How does a binder grip a surface where acidic side chains lie right beside exposed hydrophobic ones? Covering the nonpolar patches can also strip water from nearby carboxylates, which then need new partners. The ribonuclease E inhibitor RraB from Ruegeria poses this problem to a nanobody.

Target sequence: MKSETYTEPSEALIAENAIIFQRFEENGVDLRQKLSFEFTIEFPSKQDAEAFVDQARALMRSIEADHRLGKSDATLFCDEDEESVDVTYSVSAKAEVRLISMIEQTLGNLAADHGGSECFWEFPDPANAELSVNSVEELKR

Starting nanobody: QVQLQESGGGLVQPGGSLRLSCAASGTTRSFFSAGWYRQAPGKERELVASIRGYRRINYAESVEGRFTISRDNVKNTLYLQMNSLKPEDTAMYYCRDFLYLSWGQGTQVTVSS

Here is the predicted structure of the unmutated complex.
Amino acid sequence: MKSETYTEPSEALIAENAIIFQRFEENGVDLRQKLSFEFTIEFPSKQDAEAFVDQARALMRSIEADHRLGKSDATLFCDEDEESVDVTYSVSAKAEVRLISMIEQTLGNLAADHGGSECFWEFPDPANAELSVNSVEELKR
Amino acid sequence: QVQLQESGGGLVQPGGSLRLSCAASGTTRSFFSAGWYRQAPGKERELVASIRGYRRINYAESVEGRFTISRDNVKNTLYLQMNSLKPEDTAMYYCRDFLYLSWGQGTQVTVSS
Repeated sequence: MKSETYTEPSEALIAENAIIFQRFEENGVDLRQKLSFEFTIEFPSKQDAEAFVDQARALMRSIEADHRLGKSDATLFCDEDEESVDVTYSVSAKAEVRLISMIEQTLGNLAADHGGSECFWEFPDPANAELSVNSVEELKR
Repeated sequence: QVQLQESGGGLVQPGGSLRLSCAASGTTRSFFSAGWYRQAPGKERELVASIRGYRRINYAESVEGRFTISRDNVKNTLYLQMNSLKPEDTAMYYCRDFLYLSWGQGTQVTVSS
């Protein structure tokens, strides 16, 4: 039974993600191309992060198969003297609101079971250059 | 629609302190990547401080050591603590959410003897 594999996104989440995509289009981002979506969650420990990834891998492979996506990639990052660990799943996909919302909801629900934070997403590649003020204004060009 | 509202500006003498707040509404998300900008009369808007995700904080050289950006995801509020204020810090201060690409309407900070 696959109904517990990944989650139908709420209408509220879909609506908010649709607003975000509209704003990116208004700022000159070409949403017809594949973008590198990064879904990030912070965990209190490496053990929590690794437990999350162990379960998330099957969910993400199922989504990839059902939506004909390439392999997603999970990376873990933590500052030298800190216990908390960020997990980032990178997914190359077109900006389809329902798909991105489903991934966000699915990873967010699983993360909550492992003490994880809210799941955030962004695409910080060339179309999303929010590393500085000049990068945001370059998006408008 | 996401709405951002800045507050906490005012008139202060050199060496004084202010704390700016930016409250977000119309969204179920907390702040993730966001920043504070300022614009003085006749100048271009410039980034003052940013927080990117959980760990990346950056400051303009002119404010480093004096200003501190932070957020409270329970209140969904972004803050800018401004200490040791100087006349050249006089500007309209704006917050911006980097996901929604939203701007607030601004709050005026005036540093004058």

All structures and binding effects here are computed, so they are plausible guesses rather than measurements. Numbering runs sequentially along each chain, not by an antibody scheme. Substitutions are always in the binder, and each design is built on and compared with the running best, initially the starting nanobody.

What does S30P+L101G do to binding?

Prediction: Predicted binding is weaker. Pro30 in CDR1 packs against target Phe120, but Gly101 in CDR3 loses leucine's contacts with target Phe24 and Asn27, and the binder shifts. The lost packing may outweigh the gain.

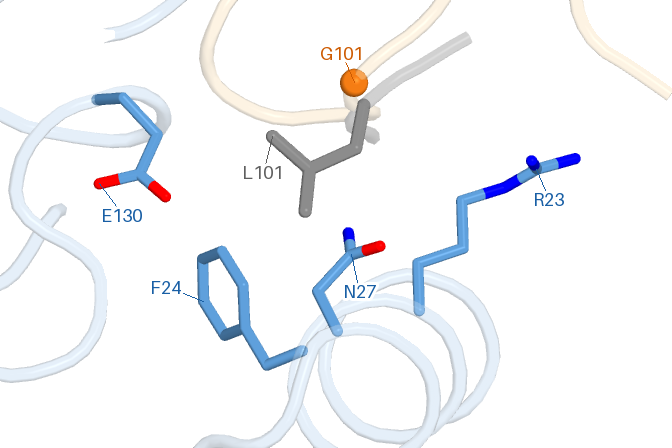
L101G beside target Phe24 and Asn27, with the old side chain gray, the new residue orange and the target's residues blue. Throughout, dashed lines are the polar contacts of just the one model drawn; the text goes by what most predictions agree on, which may be fewer bonds.

How does R29S+Y100I fare?

Prediction: It is a much poorer predicted binder. Arg29 normally forms salt bridges with target Glu16 and Glu104 and a hydrogen bond with Asn17, while Tyr100 contacts target Glu16 and Ile20. Removing both the charge and the hydroxyl probably deprives Glu16 of partners, although this design cannot be placed reliably.

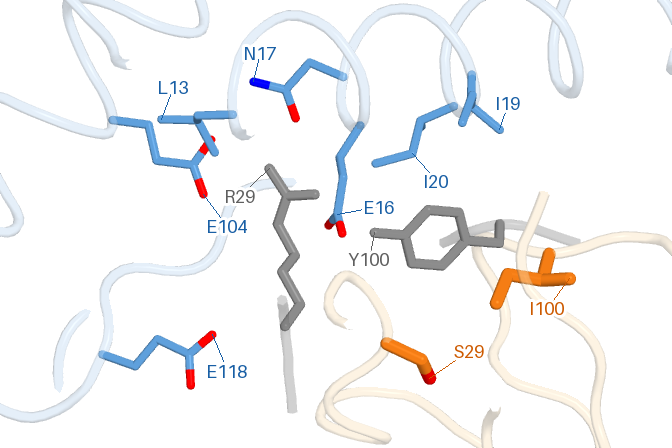
R29S+Y100I laid onto the earlier pose, near target Glu16, Ile20 and Glu104.

What follows from R29E+L101S?

Prediction: Predicted binding is much weaker, with no dependable binding geometry. Glu29 would face the target's Glu16 and Glu104, inviting repulsion, and Ser101 offers little to cover target Phe24.

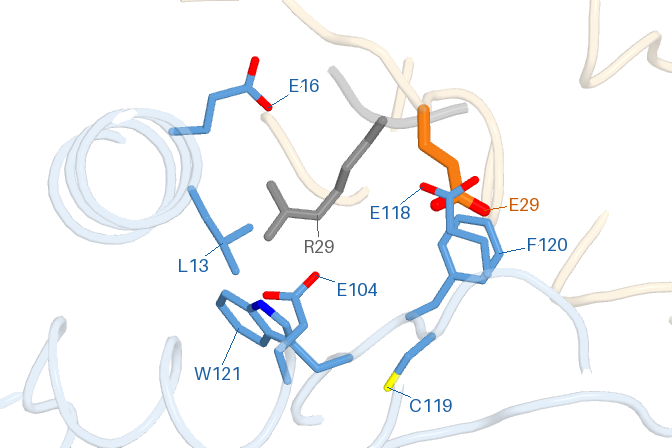
R29E overlaid on the earlier pose, near target Glu16 and Glu104.

Does S30D+Y100N help or hurt?

Prediction: The pair is predicted to be deleterious, and the new contacts are uncertain. Ser30 only grazes target Glu118, but aspartate there may repel it. Asn100 lacks the ring that rests on target Ile20.

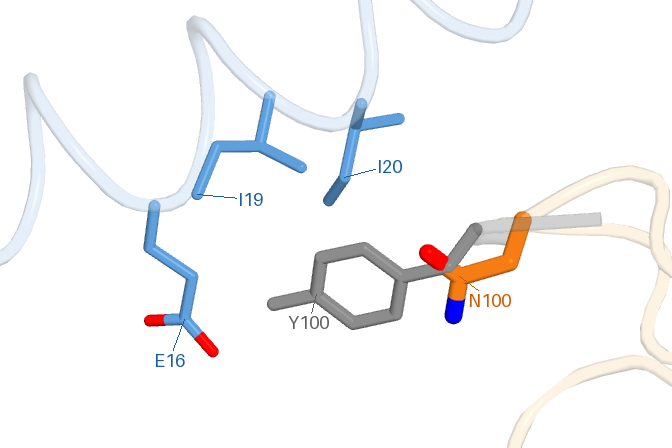
Y100N near target Glu16, Ile19 and Ile20.

What is the effect of S30K+R96L?

Prediction: Predicted binding is about unchanged, so the running best stays. Lys30 gains packing against target Phe120, while position 96 trades a glancing contact with target Asn27 for one with Val136, suggesting a peripheral role.

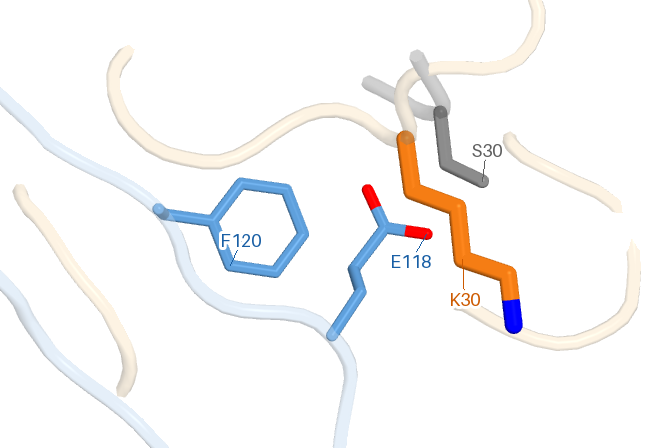
S30K beside target Glu118 and Phe120.

How does R29K+Y100K compare?

Prediction: This design is a poorer predicted binder, and its placement is unreliable. Lys29 keeps the charge but lacks arginine's branched hydrogen-bonding group, and Lys100 gives up an aromatic ring. Positive charge alone seems insufficient around target Glu16.

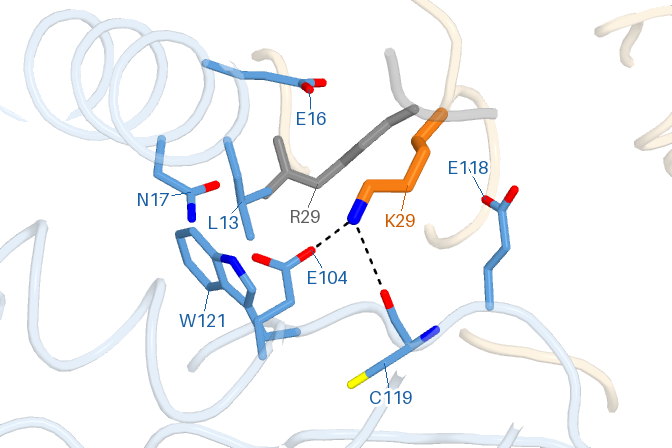
R29K near target Glu16, Asn17 and Glu104.

What happens with Y54W+R55I in CDR2?

Prediction: Predicted binding is stronger, and this becomes the running best. Trp54 replaces tyrosine's hydrogen bonds to target Ser117 and Glu118 with one to Glu42. Ile55 surrenders salt bridges to target Glu42, Glu82 and Asp86, and lies against Phe77, Asp79, Asp86 and Val136. Both new residues hydrogen-bond through their backbones to target Asp86, so a closer fit may repay the lost charge.

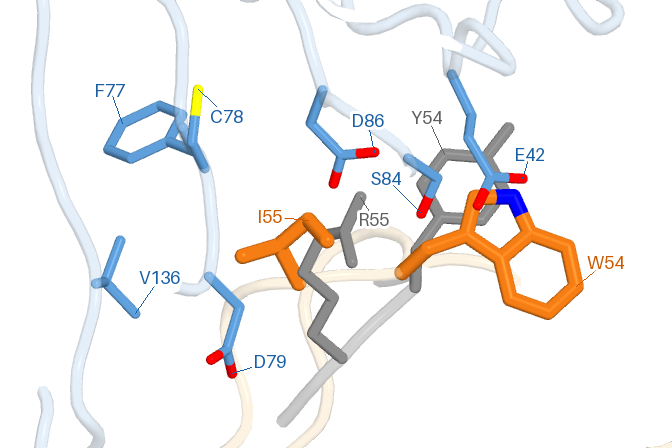
Y54W+R55I among target Glu42, Phe77 and Asp86.

Where does N58D+F98V leave binding?

Prediction: It is predicted to be strongly deleterious. Asp58 in CDR2 loses asparagine's contact with target Ser132, Val98 meets target Val133 where phenylalanine met Asn128, and the binder repositions. An added acid and a lost ring could both contribute.

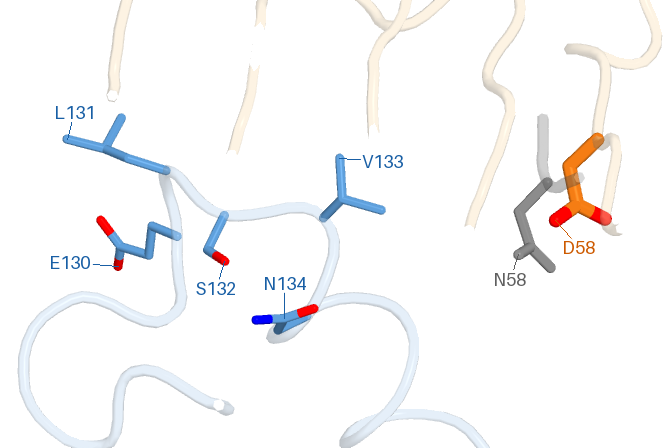
N58D near target Glu130, Leu131 and Ser132.

What does F31Y+L101T bring?

Prediction: Predicted binding is weaker. Tyr31 makes fuller contact with target Phe120, and Thr101 still touches target Phe24 while adding a hydrogen bond to Asn27. With both gains and losses elsewhere, the contacts do not clearly explain the result.

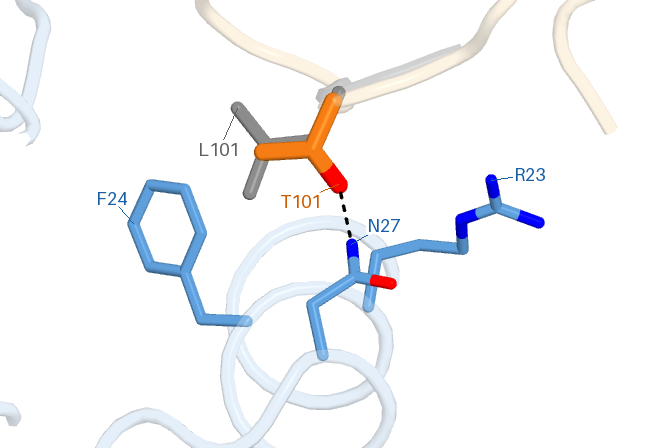
L101T beside target Arg23, Phe24 and Asn27.

How does the binder respond to R52I+L101N?

Prediction: It becomes a far poorer predicted binder, with no trustworthy pose. In the running best, Arg52 of CDR2 pairs with target Glu38, Glu122 and Glu130, which isoleucine cannot do. Asn101 also puts a polar group where leucine covers target Phe24.

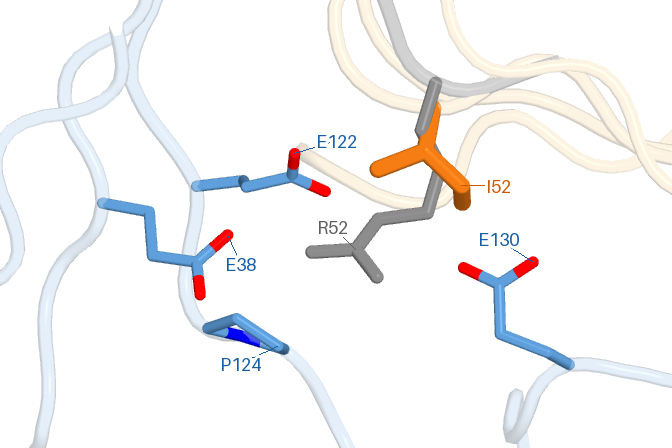
R52I laid onto the earlier pose, near target Glu38, Glu122 and Glu130.

What comes of S30K+F32N in CDR1?

Prediction: The pair is predicted to be beneficial and is carried forward. Lys30 only brushes target Glu118, and Asn32 keeps contact with target Phe120 but loses Thr40. These local changes explain little, though a new salt bridge from binder Arg71 to target Glu42 may help.

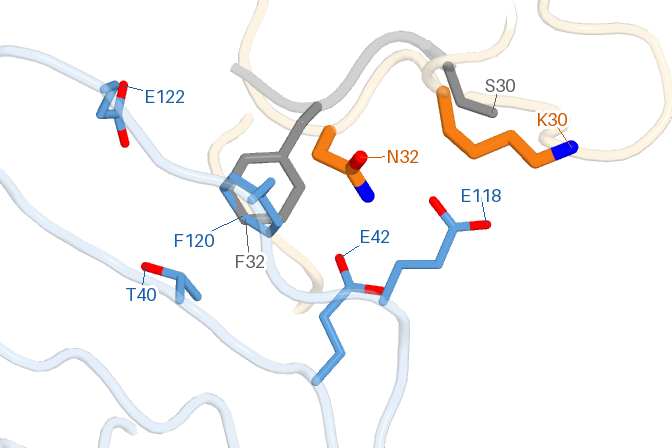
S30K+F32N near target Thr40, Glu118 and Phe120.

How does T28I+L99R perform?

Prediction: It is predicted to be neutral and is not kept. Neither residue at position 28 holds a steady contact. Arg99 trades leucine's packing against target Ile20 and Trp121 for contacts that include a salt bridge to Glu16. Meanwhile binder Arg29 loses target Asn17 and Glu104, perhaps cancelling the gain.

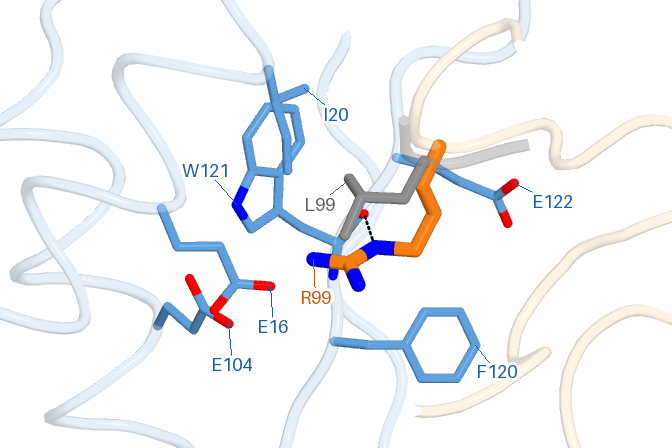
L99R among target Glu16, Ile20 and Trp121.

What does R52E+G53S change?

Prediction: Predicted binding is much weaker. Ser53 hydrogen-bonds to target Glu122, but the salt bridge from Arg52 disappears and the binder moves. Setting one carboxylate near another is a likely cost.

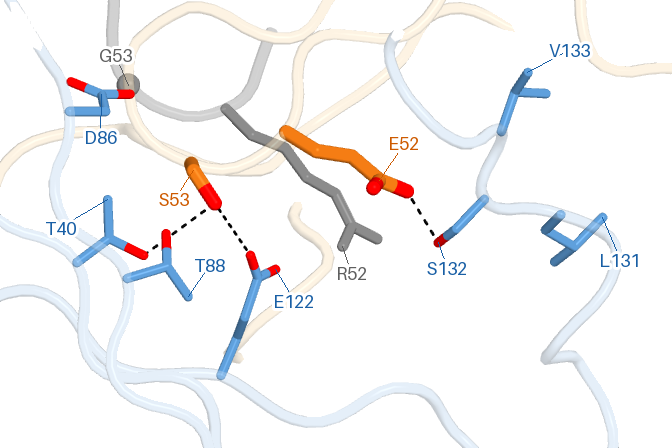
R52E+G53S near target Glu122, Leu131 and Val133.

What if W54Y+I55R restores the original CDR2?

Prediction: The result is a poorer predicted binder. Tyr54 regains its hydrogen bonds and Arg55 its salt bridges, but binder Arg56 loses target Thr40 and binder Arg71 loses target Glu42. Tryptophan with isoleucine is again favored, though their separate contributions are unknown.

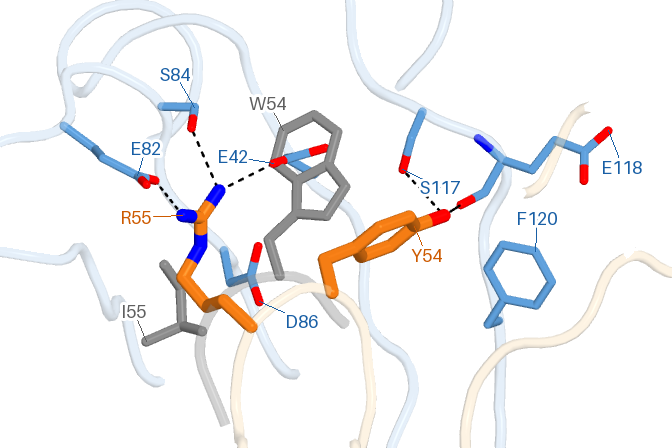
W54Y+I55R among target Glu42, Glu82, Asp86 and Ser117.

How does I55T+L99F turn out?

Prediction: Predicted binding is similar, and the running best stands. Thr55, branched like isoleucine, preserves the packing and adds a hydrogen bond to target Asp86. Phe99 covers target Ile20 and Trp121 as leucine does.

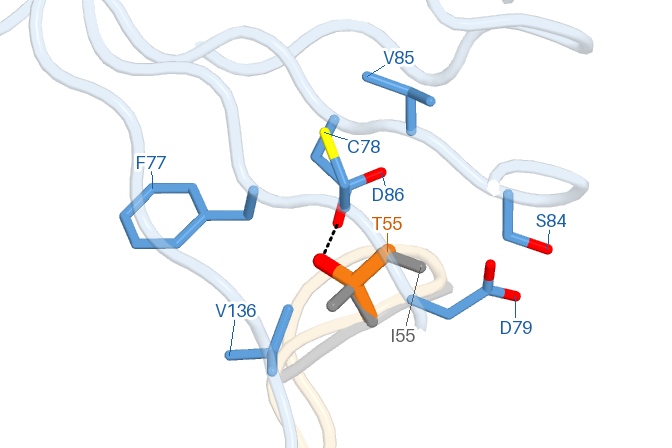
I55T beside target Phe77, Val85 and Asp86.

What results from R52A+S102G?

Prediction: It is predicted to be strongly deleterious. Ala52 cannot pair with target Glu122, while Gly102 loses only a faint contact with target Arg23. Losing arginine is the likelier cause, since every design replacing Arg52 fares much worse, although none changes it alone.

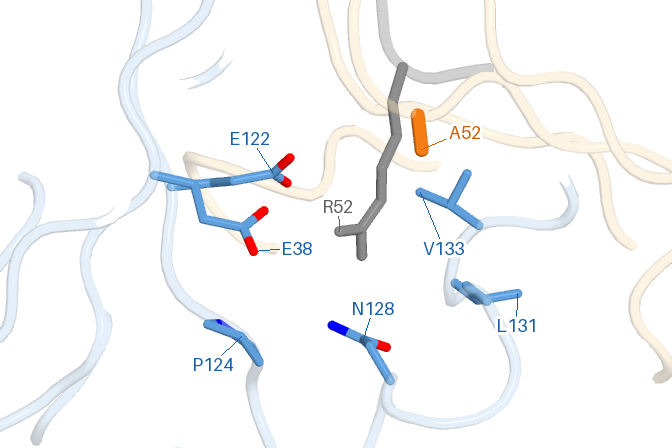
R52A near target Glu38, Glu122 and Leu131.

What does N32F+L99V do?

Prediction: Predicted binding is stronger, making this the running best. The restored Phe32 reaches beyond target Phe120 to Thr40, Trp121 and Glu122, while Val99 keeps target Ile20 and releases Trp121. The binder shifts, and Lys30 forms a salt bridge with target Glu118. Because an earlier improvement removed Phe32, the ring's value may depend on its neighbors, with valine perhaps making room.

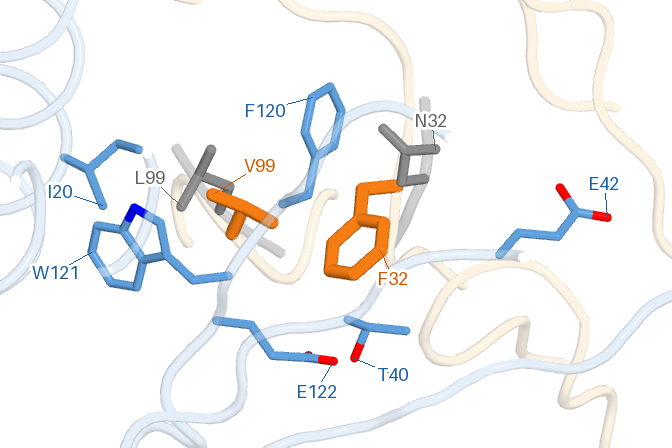
N32F+L99V among target Ile20, Thr40, Phe120 and Trp121.

The best design overall carries S30K+Y54W+R55I+L99V and is a far better predicted binder than the start: QVQLQESGGGLVQPGGSLRLSCAASGTTRKFFSAGWYRQAPGKERELVASIRGWIRINYAESVEGRFTISRDNVKNTLYLQMNSLKPEDTAMYYCRDFVYLSWGQGTQVTVSS

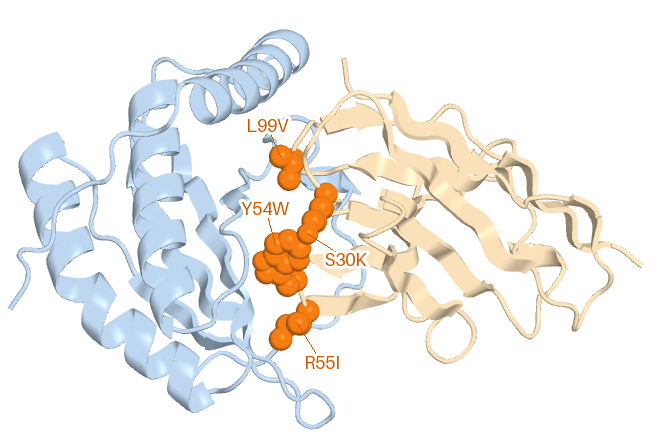
The final complex, with the target pale blue, the binder pale orange and side chains that differ from the start as orange spheres.

For this target, the predictions favor well-placed positive charges around nonpolar packing. Binder Arg29 serves target Glu16 and Glu104, and binder Arg52 serves target Glu122. Lys30 can reach target Glu118, though its own benefit is unproven. In CDR2, Trp54 with Ile55 is preferred against target Glu42 and Asp86, and threonine appears tolerable at 55.

The favored packing combines binder Phe32 over target Phe120 and Trp121, Val99 and Tyr100 against target Ile20, and Leu101 against target Phe24. Although the substitutions all come in pairs, the predictions argue against replacing Arg29, Arg52 or Tyr100, making position 101 small or polar, or adding acidic side chains to the binding loops.